# Side-chain recognition between a minibinder and a toxin

The target, a toxin, offered its 63-residue minibinder a surface of mixed character. Strands supplied a floor of largely nonpolar side chains, loops added histidines and tyrosines, and helices contributed charged groups, chiefly lysine and arginine.

Target sequence: MKRFEWDKAKNAKLKKERGIGFEDITAAILLGDLMDVIGHHNPDKYPNQNVYVVKIEDYIYLVPFVEDEEKKFLKTIYPSRKMTKKYVTERKKL

Starting binder sequence: MEELKNFVREVFKDPPEDVSKSDIEDLLSETSKESFPFEAYTLIQFFPEGGEKAAEELLRLAQ

The predicted pose of the binder on its target:
């Protein structure tokens, strides 16, 4: 697996504002809580731009990232109520 | 670029609960012509109701 990287200032801002940073995302992926990887809508033009769907404490986070030969660069973290309903809430009913 | 940013502003004029003001401000501050469409596409596609269609329009405008 390629290494994960991110902007340190962005990580600090995410931690300050939400209490969650990229380290939490990478830990969840390594523990097997990567629920999906969603490709770019135009994968022929942008084959290296994807979104991780990651579960942390029964909530879903969307993490857009850019991949090259050496690394996966994590851009930001978006908490998602819509995806939590889909991947956590609705799966518990089924 | 500025046309794309105006589209984002309109989409998130009344943002859904799980999109913070800071997320939108960070996105609008992005200056990279490569990064801005990707991050805007991601945010628009997954968060507003009907976002899939709005994301398609963003991609069309970015051509």
């Amino acid at each position: 697996m390629k290494r994960f990287e991110w902007d340190k200032a962005k990580n600090a801002k995410l931690k300050k504002e939400r209490g969650i940073g990229f380290e939490d995302i990478t830990a969840a992926i390594l523990l097997g809580d990567l629920m999906d990887v969603i490709g770019h809508h135009n994968p022929d033009k942008y084959p290296n731009q994807n979104v991780y769907v990651v579960k942390i404490e029964d909530y879903i986070y969307l993490v857009p990232f850019v991949e090259d030969e050496e690394k996966k660069f994590l851009k930001t973290i978006y908490p998602s109520r819509k995806m939590t309903k889909k991947y956590v809430t609705e799966r518990k009913k089924l | 670029m500025e046309e794309l940013k105006n589209f984002v502003r309109e989409v998130f004029k009344d943002p859904p609960e799980d999109v913070s003001k800071s997320d939108i401000e960070d996105l609008l501050s992005e200056t990279s012509k490569e990064s801005f469409p990707f991050e805007a596409y991601t945010l628009i596609q997954f968060f507003p109701e009907g976002g899939e269609k709005a994301a398609e329009e963003l991609l069309r405008l970015a051509q």

All structures and outcomes described here were computed, and none came from an assay.

In the starting model, the binder's third helix lay against the strands and loops, while acidic residues in its second helix and the preceding loop faced the target's positive charges. Each variant was built on the best design up to that point, called the working design, and compared with it.

## 1. Isoleucine in place of Asp18

The binder's loop residue Asp18 formed a hydrogen bond to the backbone of target Arg81. In short, isoleucine here was predicted to worsen binding. No reliable pose emerged, but a hydrocarbon side chain cannot accept a hydrogen bond, which may explain the loss.

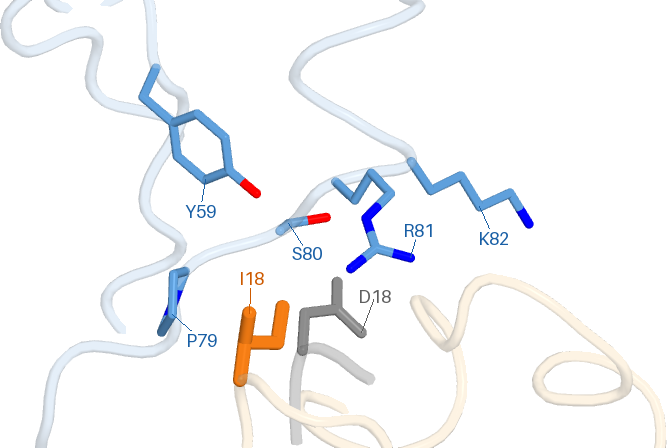
Isoleucine in place of Asp18 near target Tyr59, Pro79 and Arg81, with the old side chain gray, the new one orange and target residues blue. The close-ups each come from a single predicted structure, whose polar contacts are dashed; a bond that most other predictions lack is treated as absent in the text.

## 2. Tryptophan in place of Glu17, tyrosine in place of Leu43

In the binder, loop residue Glu17 formed a salt bridge with target Arg81, and third-helix Leu43 rested against target Tyr78. With both substitutions introduced, the predicted complex was weaker. Its geometry was uncertain, and this variant could not separate the two effects.

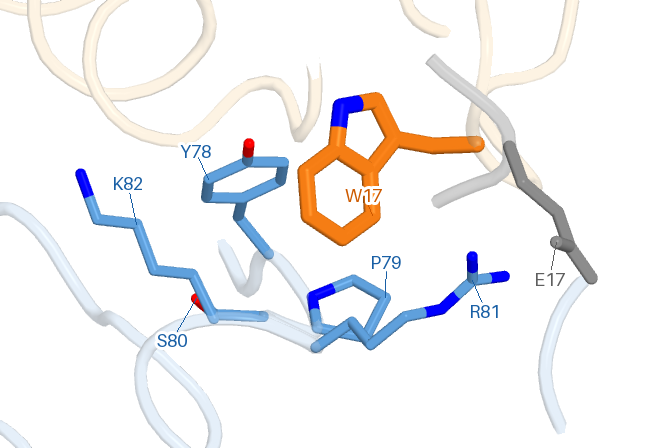
Tryptophan in place of Glu17, with target residues Tyr78 through Lys82.

## 3. Tyrosine in place of Glu52

Glu52, in the binder's fourth helix, had no persistent contact with the target. Carrying tyrosine, the binder was essentially unchanged in predicted binding. The ring only grazed target His41, probably too lightly to matter, and was not retained.

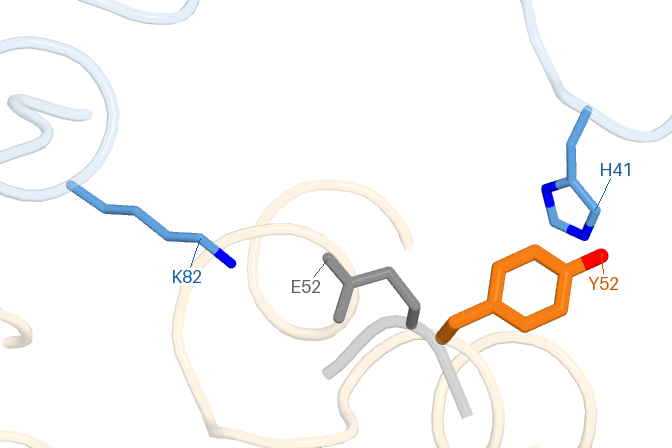
Tyrosine in place of Glu52, with target His41 and Lys82.

## 4. Tryptophan in place of Glu17

Here the binder's Glu17, the partner of target Arg81, was replaced alone. The variant was expected to bind more weakly than the working design. It could not be placed with confidence, although loss of the charge pair was a plausible cause.

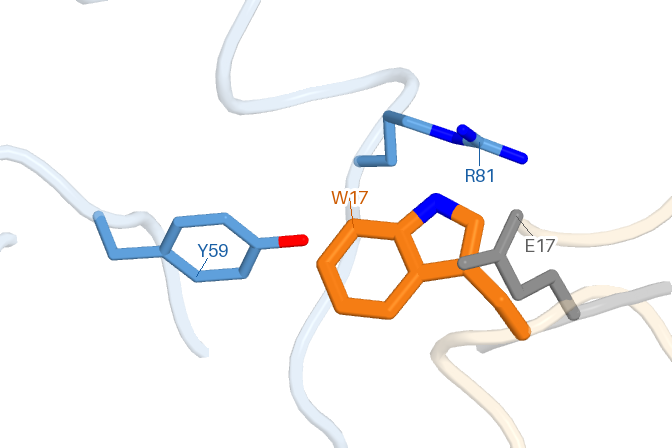
Tryptophan in place of Glu17, with target Tyr59 and Arg81.

## 5. Phenylalanine in place of Leu59

Leu59, in the binder's fourth helix, lay against target His41. The computed effect of phenylalanine on binding was negligible. The ring met target Asn42 instead, while binder Asp18 settled against target Arg81 and binder Glu39 gained a backbone hydrogen bond with target Tyr78. The rearrangement apparently offered no net benefit, and leucine stayed.

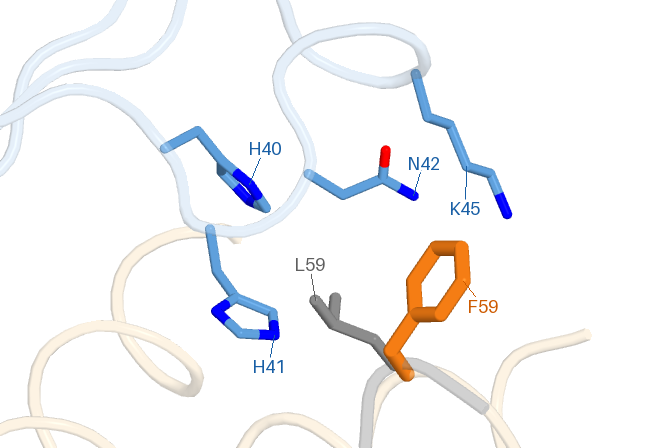
Phenylalanine in place of Leu59, with target His40, His41, Asn42 and Lys45.

## 6. Tryptophan in place of Tyr41, valine in place of Thr42

On the binder's third helix, Tyr41 touched and hydrogen-bonded to target His41, and Thr42 contacted target Val51 and Tyr78. The prediction for the pair was better binding, and this variant became the working design.

Trp41 gave up the hydrogen bond but spanned target His40 and His41, while Val42 kept threonine's partners and added target Pro64. Binder Asp18 and Leu59 also gained contact with target Arg81 and His40, respectively. Valine resembles threonine with a methyl for the hydroxyl, which probably suited the nonpolar floor, and the indole offered the histidines a broader face. Neither substitution could be credited alone.

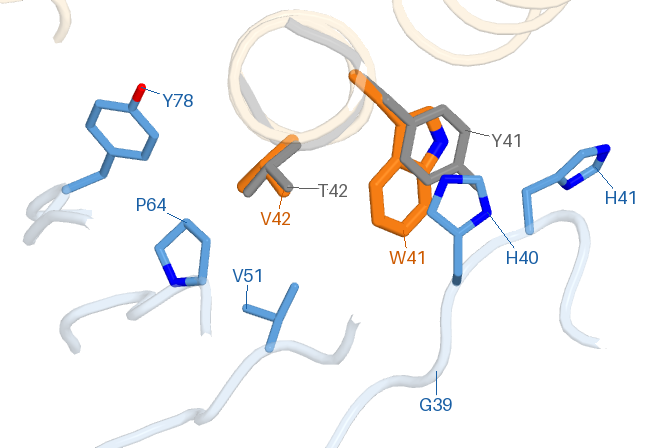
Tryptophan in place of Tyr41 and valine in place of Thr42, with target His40, His41, Val51, Pro64 and Tyr78.

## 7. Isoleucine in place of Asp23

Asp23, in the binder's second helix, formed a salt bridge with target Arg18 and touched target Tyr78. When isoleucine was introduced, the modelled complex was tighter, and the substitution was carried forward. Ile23 nestled against target Arg18, Tyr78 and Pro79. Burying a carboxylate costs hydration, so nonpolar contact with these side chains may have been worth more than the ion pair.

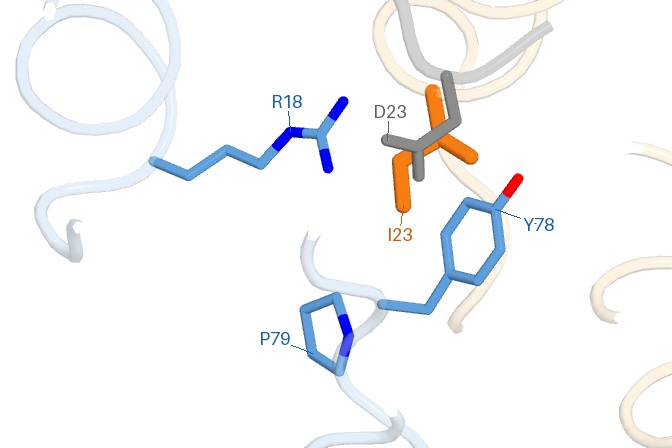
Isoleucine in place of Asp23, with target Arg18, Tyr78 and Pro79.

## 8. Leucine in place of Glu39

The binder's third-helix Glu39 lay against target Lys75 and Thr76 and made a backbone hydrogen bond with target Tyr78. Carrying leucine, the binder was severely impaired in predicted binding. Leu39 only brushed Tyr78. Binder Asp18 lost its hold on target Arg81, and binder Ser22 and Asp26 altered their contacts, suggesting a disturbance well beyond the substituted site.

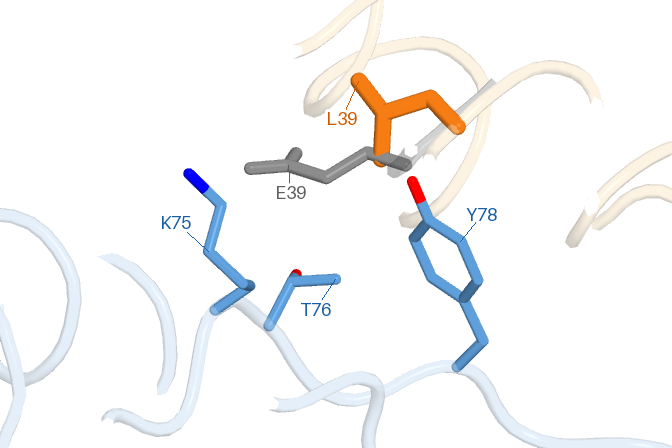
Leucine in place of Glu39, with target Lys75, Thr76 and Tyr78.

## 9. Alanine in place of Asp18

In the working design, Asp18 both touched target Arg81 and hydrogen-bonded to its backbone. The alanine variant was expected to bind far more weakly. Ala18 made no lasting contact, and binder Ser22 lost its hydrogen bond to target Glu17. Since small and bulky nonpolar residues both fared poorly, the carboxylate itself probably mattered.

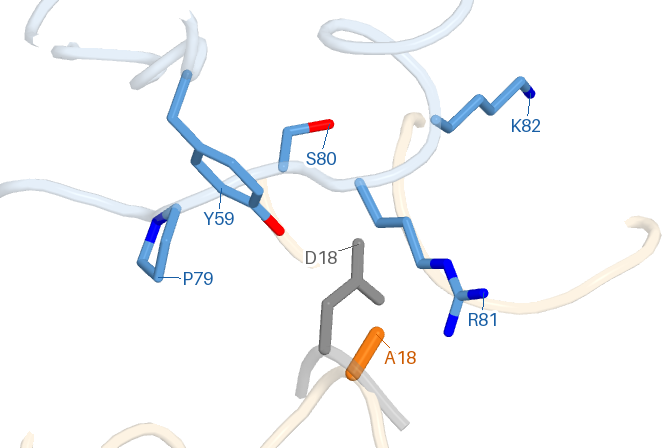
Alanine in place of Asp18, with target Tyr59, Pro79 and Arg81.

## 10. Tyrosine in place of Gln63

The binder's terminal Gln63 made only glancing contact with target Lys45. The predicted effect of tyrosine was strongly unfavorable. The ring lay against target Tyr46, binder Asp26 gained a salt bridge to target Lys10, and binder Phe38 reached target Asn50. These added contacts did not explain the decline.

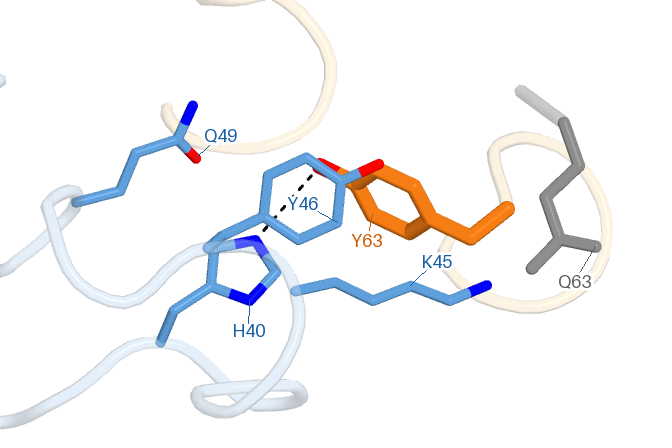
Tyrosine in place of Gln63, with target His40, Lys45, Tyr46 and Gln49.

## 11. Asparagine in place of Glu17

This substitution put a shorter, neutral amide where the binder's Glu17 paired with target Arg81. The forecast, in brief, was much worse binding. Asn17 found no stable partner, and binder Asp26 exchanged a salt bridge with target Arg18 for one with target Lys10. Asparagine probably lacked both the reach and the charge to hold Arg81.

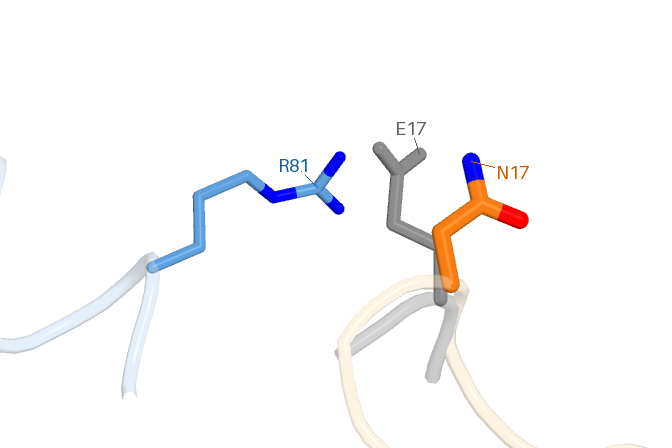
Asparagine in place of Glu17, with target Arg81.

## 12. Serine in place of Glu17

Serine offered a small hydroxyl where the binder's Glu17 had presented a carboxylate to target Arg81. With it introduced, the predicted complex was far weaker. Ser17 still hydrogen-bonded to Arg81, which suggested that a neutral polar contact could not stand in for the salt bridge.

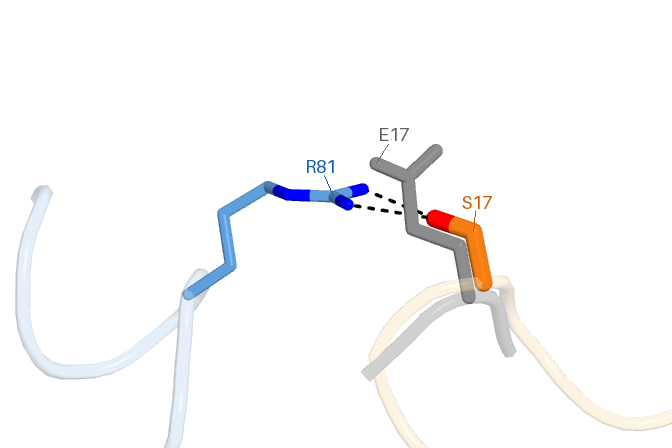
Serine in place of Glu17, with target Arg81.

## 13. Aspartate in place of Ser35, arginine in place of Phe38

On the binder's third helix, Ser35 hydrogen-bonded to target Lys75, and Phe38 sat among target Gln49, Pro64, Phe65, Val66 and Lys75. Carrying both substitutions, the binder was greatly impaired in predicted binding and had no dependable pose. Placing arginine's charge in a largely nonpolar site was a plausible cause, but the aspartate may have contributed.

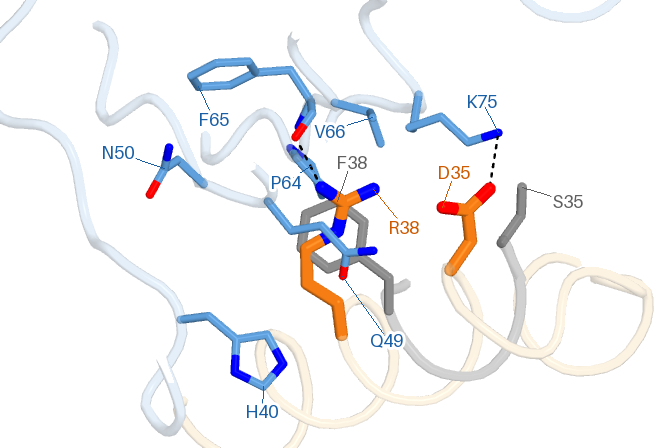
Aspartate in place of Ser35 and arginine in place of Phe38, with target Gln49, Pro64, Phe65, Val66 and Lys75.

## 14. Threonine in place of Phe47

Phe47, at the end of the binder's third helix, contacted target Leu62, Tyr78, Pro79 and Ser80. The threonine variant was expected to bind more strongly, and it became the working design.

Thr47 merely skimmed target Pro79, Ser80 and Lys82. However, binder Asp18 gained a hydrogen bond to target Tyr59 and contact with Pro79, and binder Asp26 paired with target Lys10, while binder Phe38 and Glu39 shed some packing. Removing the ring may have let the acidic loop seat more favorably.

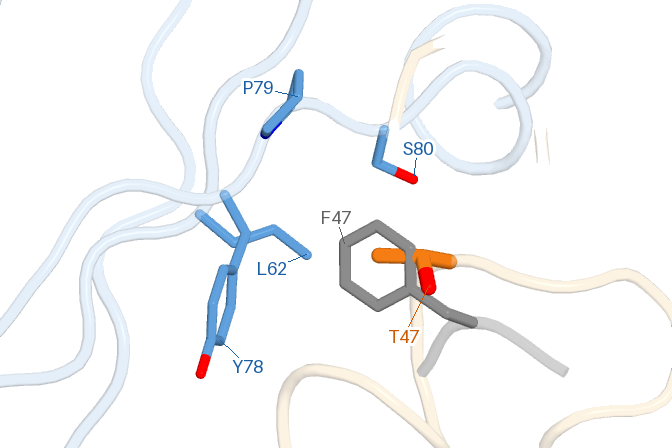
Threonine in place of Phe47, with target Leu62, Tyr78, Pro79 and Ser80.

## 15. Leucine in place of Glu39, aspartate in place of Phe46

Binder Glu39 touched target Lys75 and made a backbone hydrogen bond with target Tyr78. On the same helix, Phe46 covered target Ile38, Leu62 and Met83 and made a backbone hydrogen bond with target Ser80. The computed effect of replacing both was highly unfavorable.

Leu39 kept the glutamate's contacts and added target Pro64. Asp46 touched Leu62 and bonded to Ser80 but abandoned Ile38 and Met83, and binder Asp18 and Trp41 also lost contacts. A carboxylate probably suited that hydrophobic patch poorly, though this variant alone could not assign the loss.

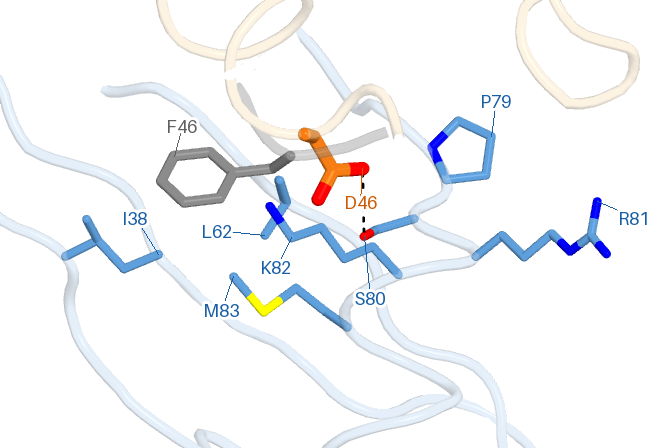
Aspartate in place of Phe46, with target Ile38, Leu62, Ser80 and Met83.

## 16. Leucine in place of Glu39, alongside Thr47

The binder's Glu39, which engaged target Lys75 and Tyr78, was now replaced alone. The prediction amounted to no real change in binding, and glutamate stayed. Leu39 traded Lys75 for target Pro64 and preserved the backbone hydrogen bond.

That bond had been lost in variant 8, where the binder still carried Phe47, so tolerance of leucine seemed to depend on how the helix was seated. The result also pointed to Asp46 as the main liability in variant 15.

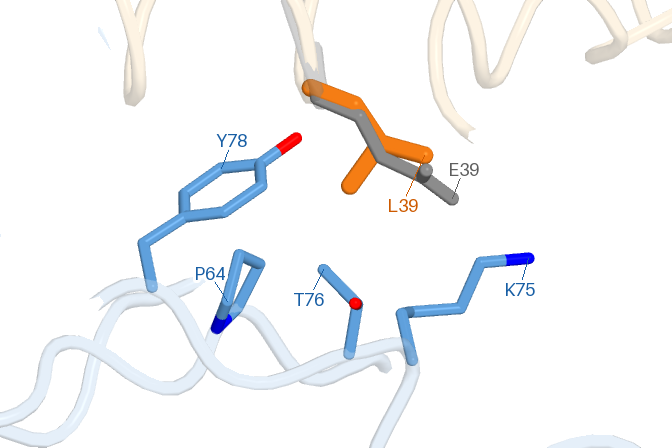
Leucine in place of Glu39, with target Pro64, Lys75, Thr76 and Tyr78.

## 17. Lysine in place of Pro16

The binder's loop residue Pro16 had no regular partner on the target. When lysine was introduced, the modelled complex was weaker. Lys16 found no partner either, so contacts gave no explanation. Proline may have stiffened the loop, or the added positive charge may have been unwelcome near a basic surface.

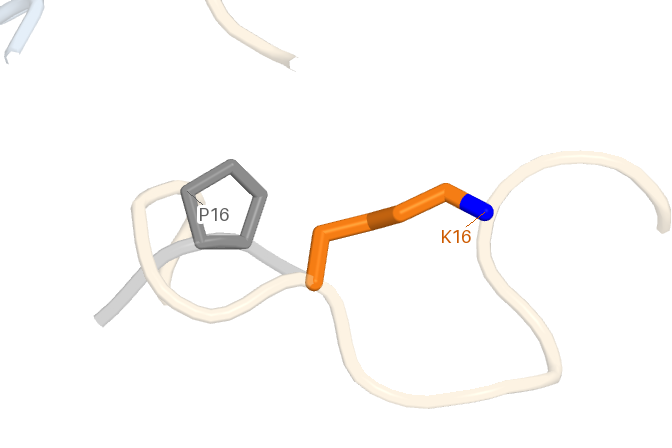
Lysine in place of Pro16, with no target residue close enough to be drawn.

## 18. Methionine in place of Phe46

The binder's Phe46 rested on target Ile38, Leu62 and Met83. Carrying methionine, the binder was predicted to bind much less well. Met46 contacted target Leu62, Tyr78 and Ser80, and binder Asp18 lost target Tyr59 and Pro79. Like aspartate, methionine missed Ile38 and Met83, suggesting that the site required the ring's breadth and rigidity as well as hydrophobicity.

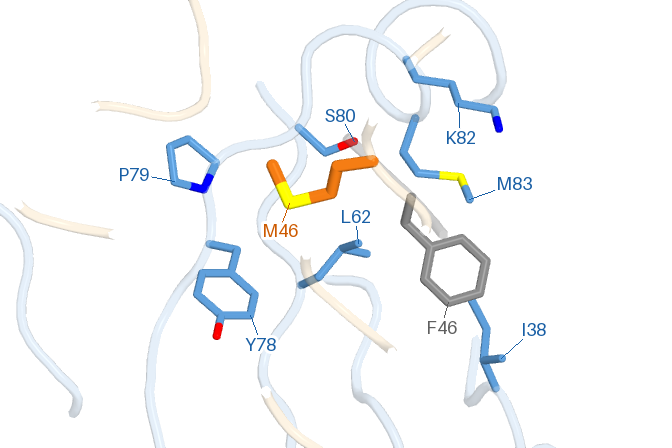
Methionine in place of Phe46, with target Ile38, Leu62, Tyr78, Ser80 and Met83.

## 19. Leucine in place of Glu34, tryptophan in place of Leu43

On the binder's third helix, Glu34 hydrogen-bonded to target Gln49, and Leu43 leaned on target Tyr78. The predicted effect of the pair was strongly unfavorable, and no trustworthy pose was obtained. Crowding by the indole or loss of the hydrogen bond could have been responsible. Variant 2 had also put an aromatic residue at position 43, but neither variant isolated it.

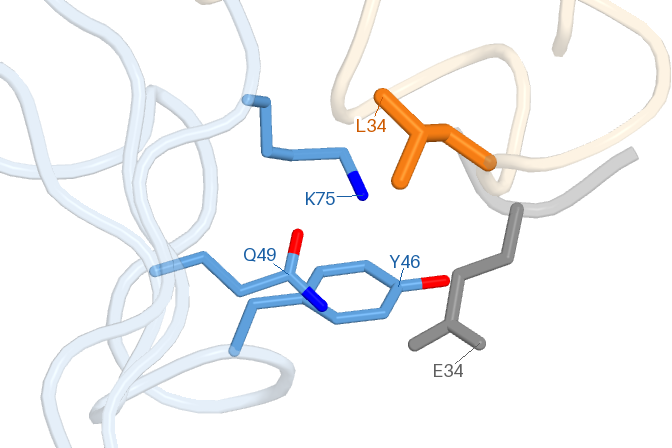
Leucine in place of Glu34, with the variant laid onto the earlier design's pose beside target Tyr46, Gln49 and Lys75.

## What the target favored

The best design overall was variant 14, which carried Ile23, Trp41, Val42 and Thr47 and was predicted to bind far better than the starting design.

Final binder sequence: MEELKNFVREVFKDPPEDVSKSIIEDLLSETSKESFPFEAWVLIQFTPEGGEKAAEELLRLAQ

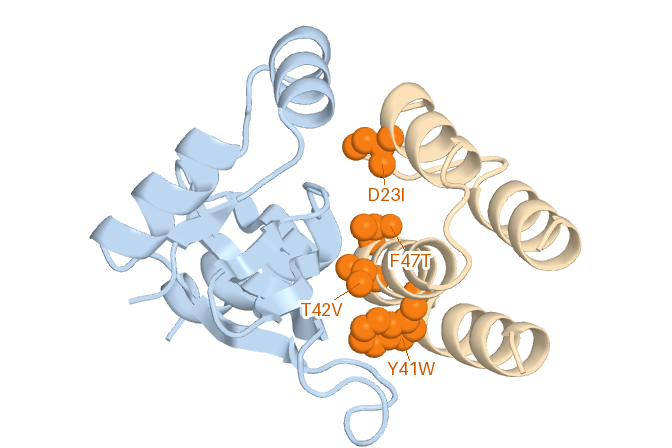
The whole final complex, with the target pale blue, the binder pale orange and the side chains that differ from the start as orange spheres.

The predictions favored a nonpolar center. In the binder, this meant phenylalanine at position 46 over target Ile38, Leu62 and Met83, and isoleucine at position 23 against target Arg18, Tyr78 and Pro79. Paired substitutions gave less direct support for binder Trp41 beside the target's histidines, Val42 and Phe38 on its strands, and Leu43 against target Tyr78.

Around that center, they favored specifically placed acids: binder Glu17 for the charge of target Arg81, and binder Asp18 for that residue's backbone and for target Tyr59. The final model also paired binder Asp26 with target Lys10 and Lys13, binder Glu49 with target Lys85, and binder Glu52 with target Lys82, although no variant isolated the value of those bridges.

The predictions argued against neutral residues at binder positions 17 and 18, aspartate or methionine at 46, lysine at 16 and tyrosine at 63. Leucine at 39 was at best neutral, and aromatic rings at 52 and 59 brought no advantage. At position 47 they preferred a small threonine to a well-packed phenylalanine, apparently because it left the acidic loop room to engage the target.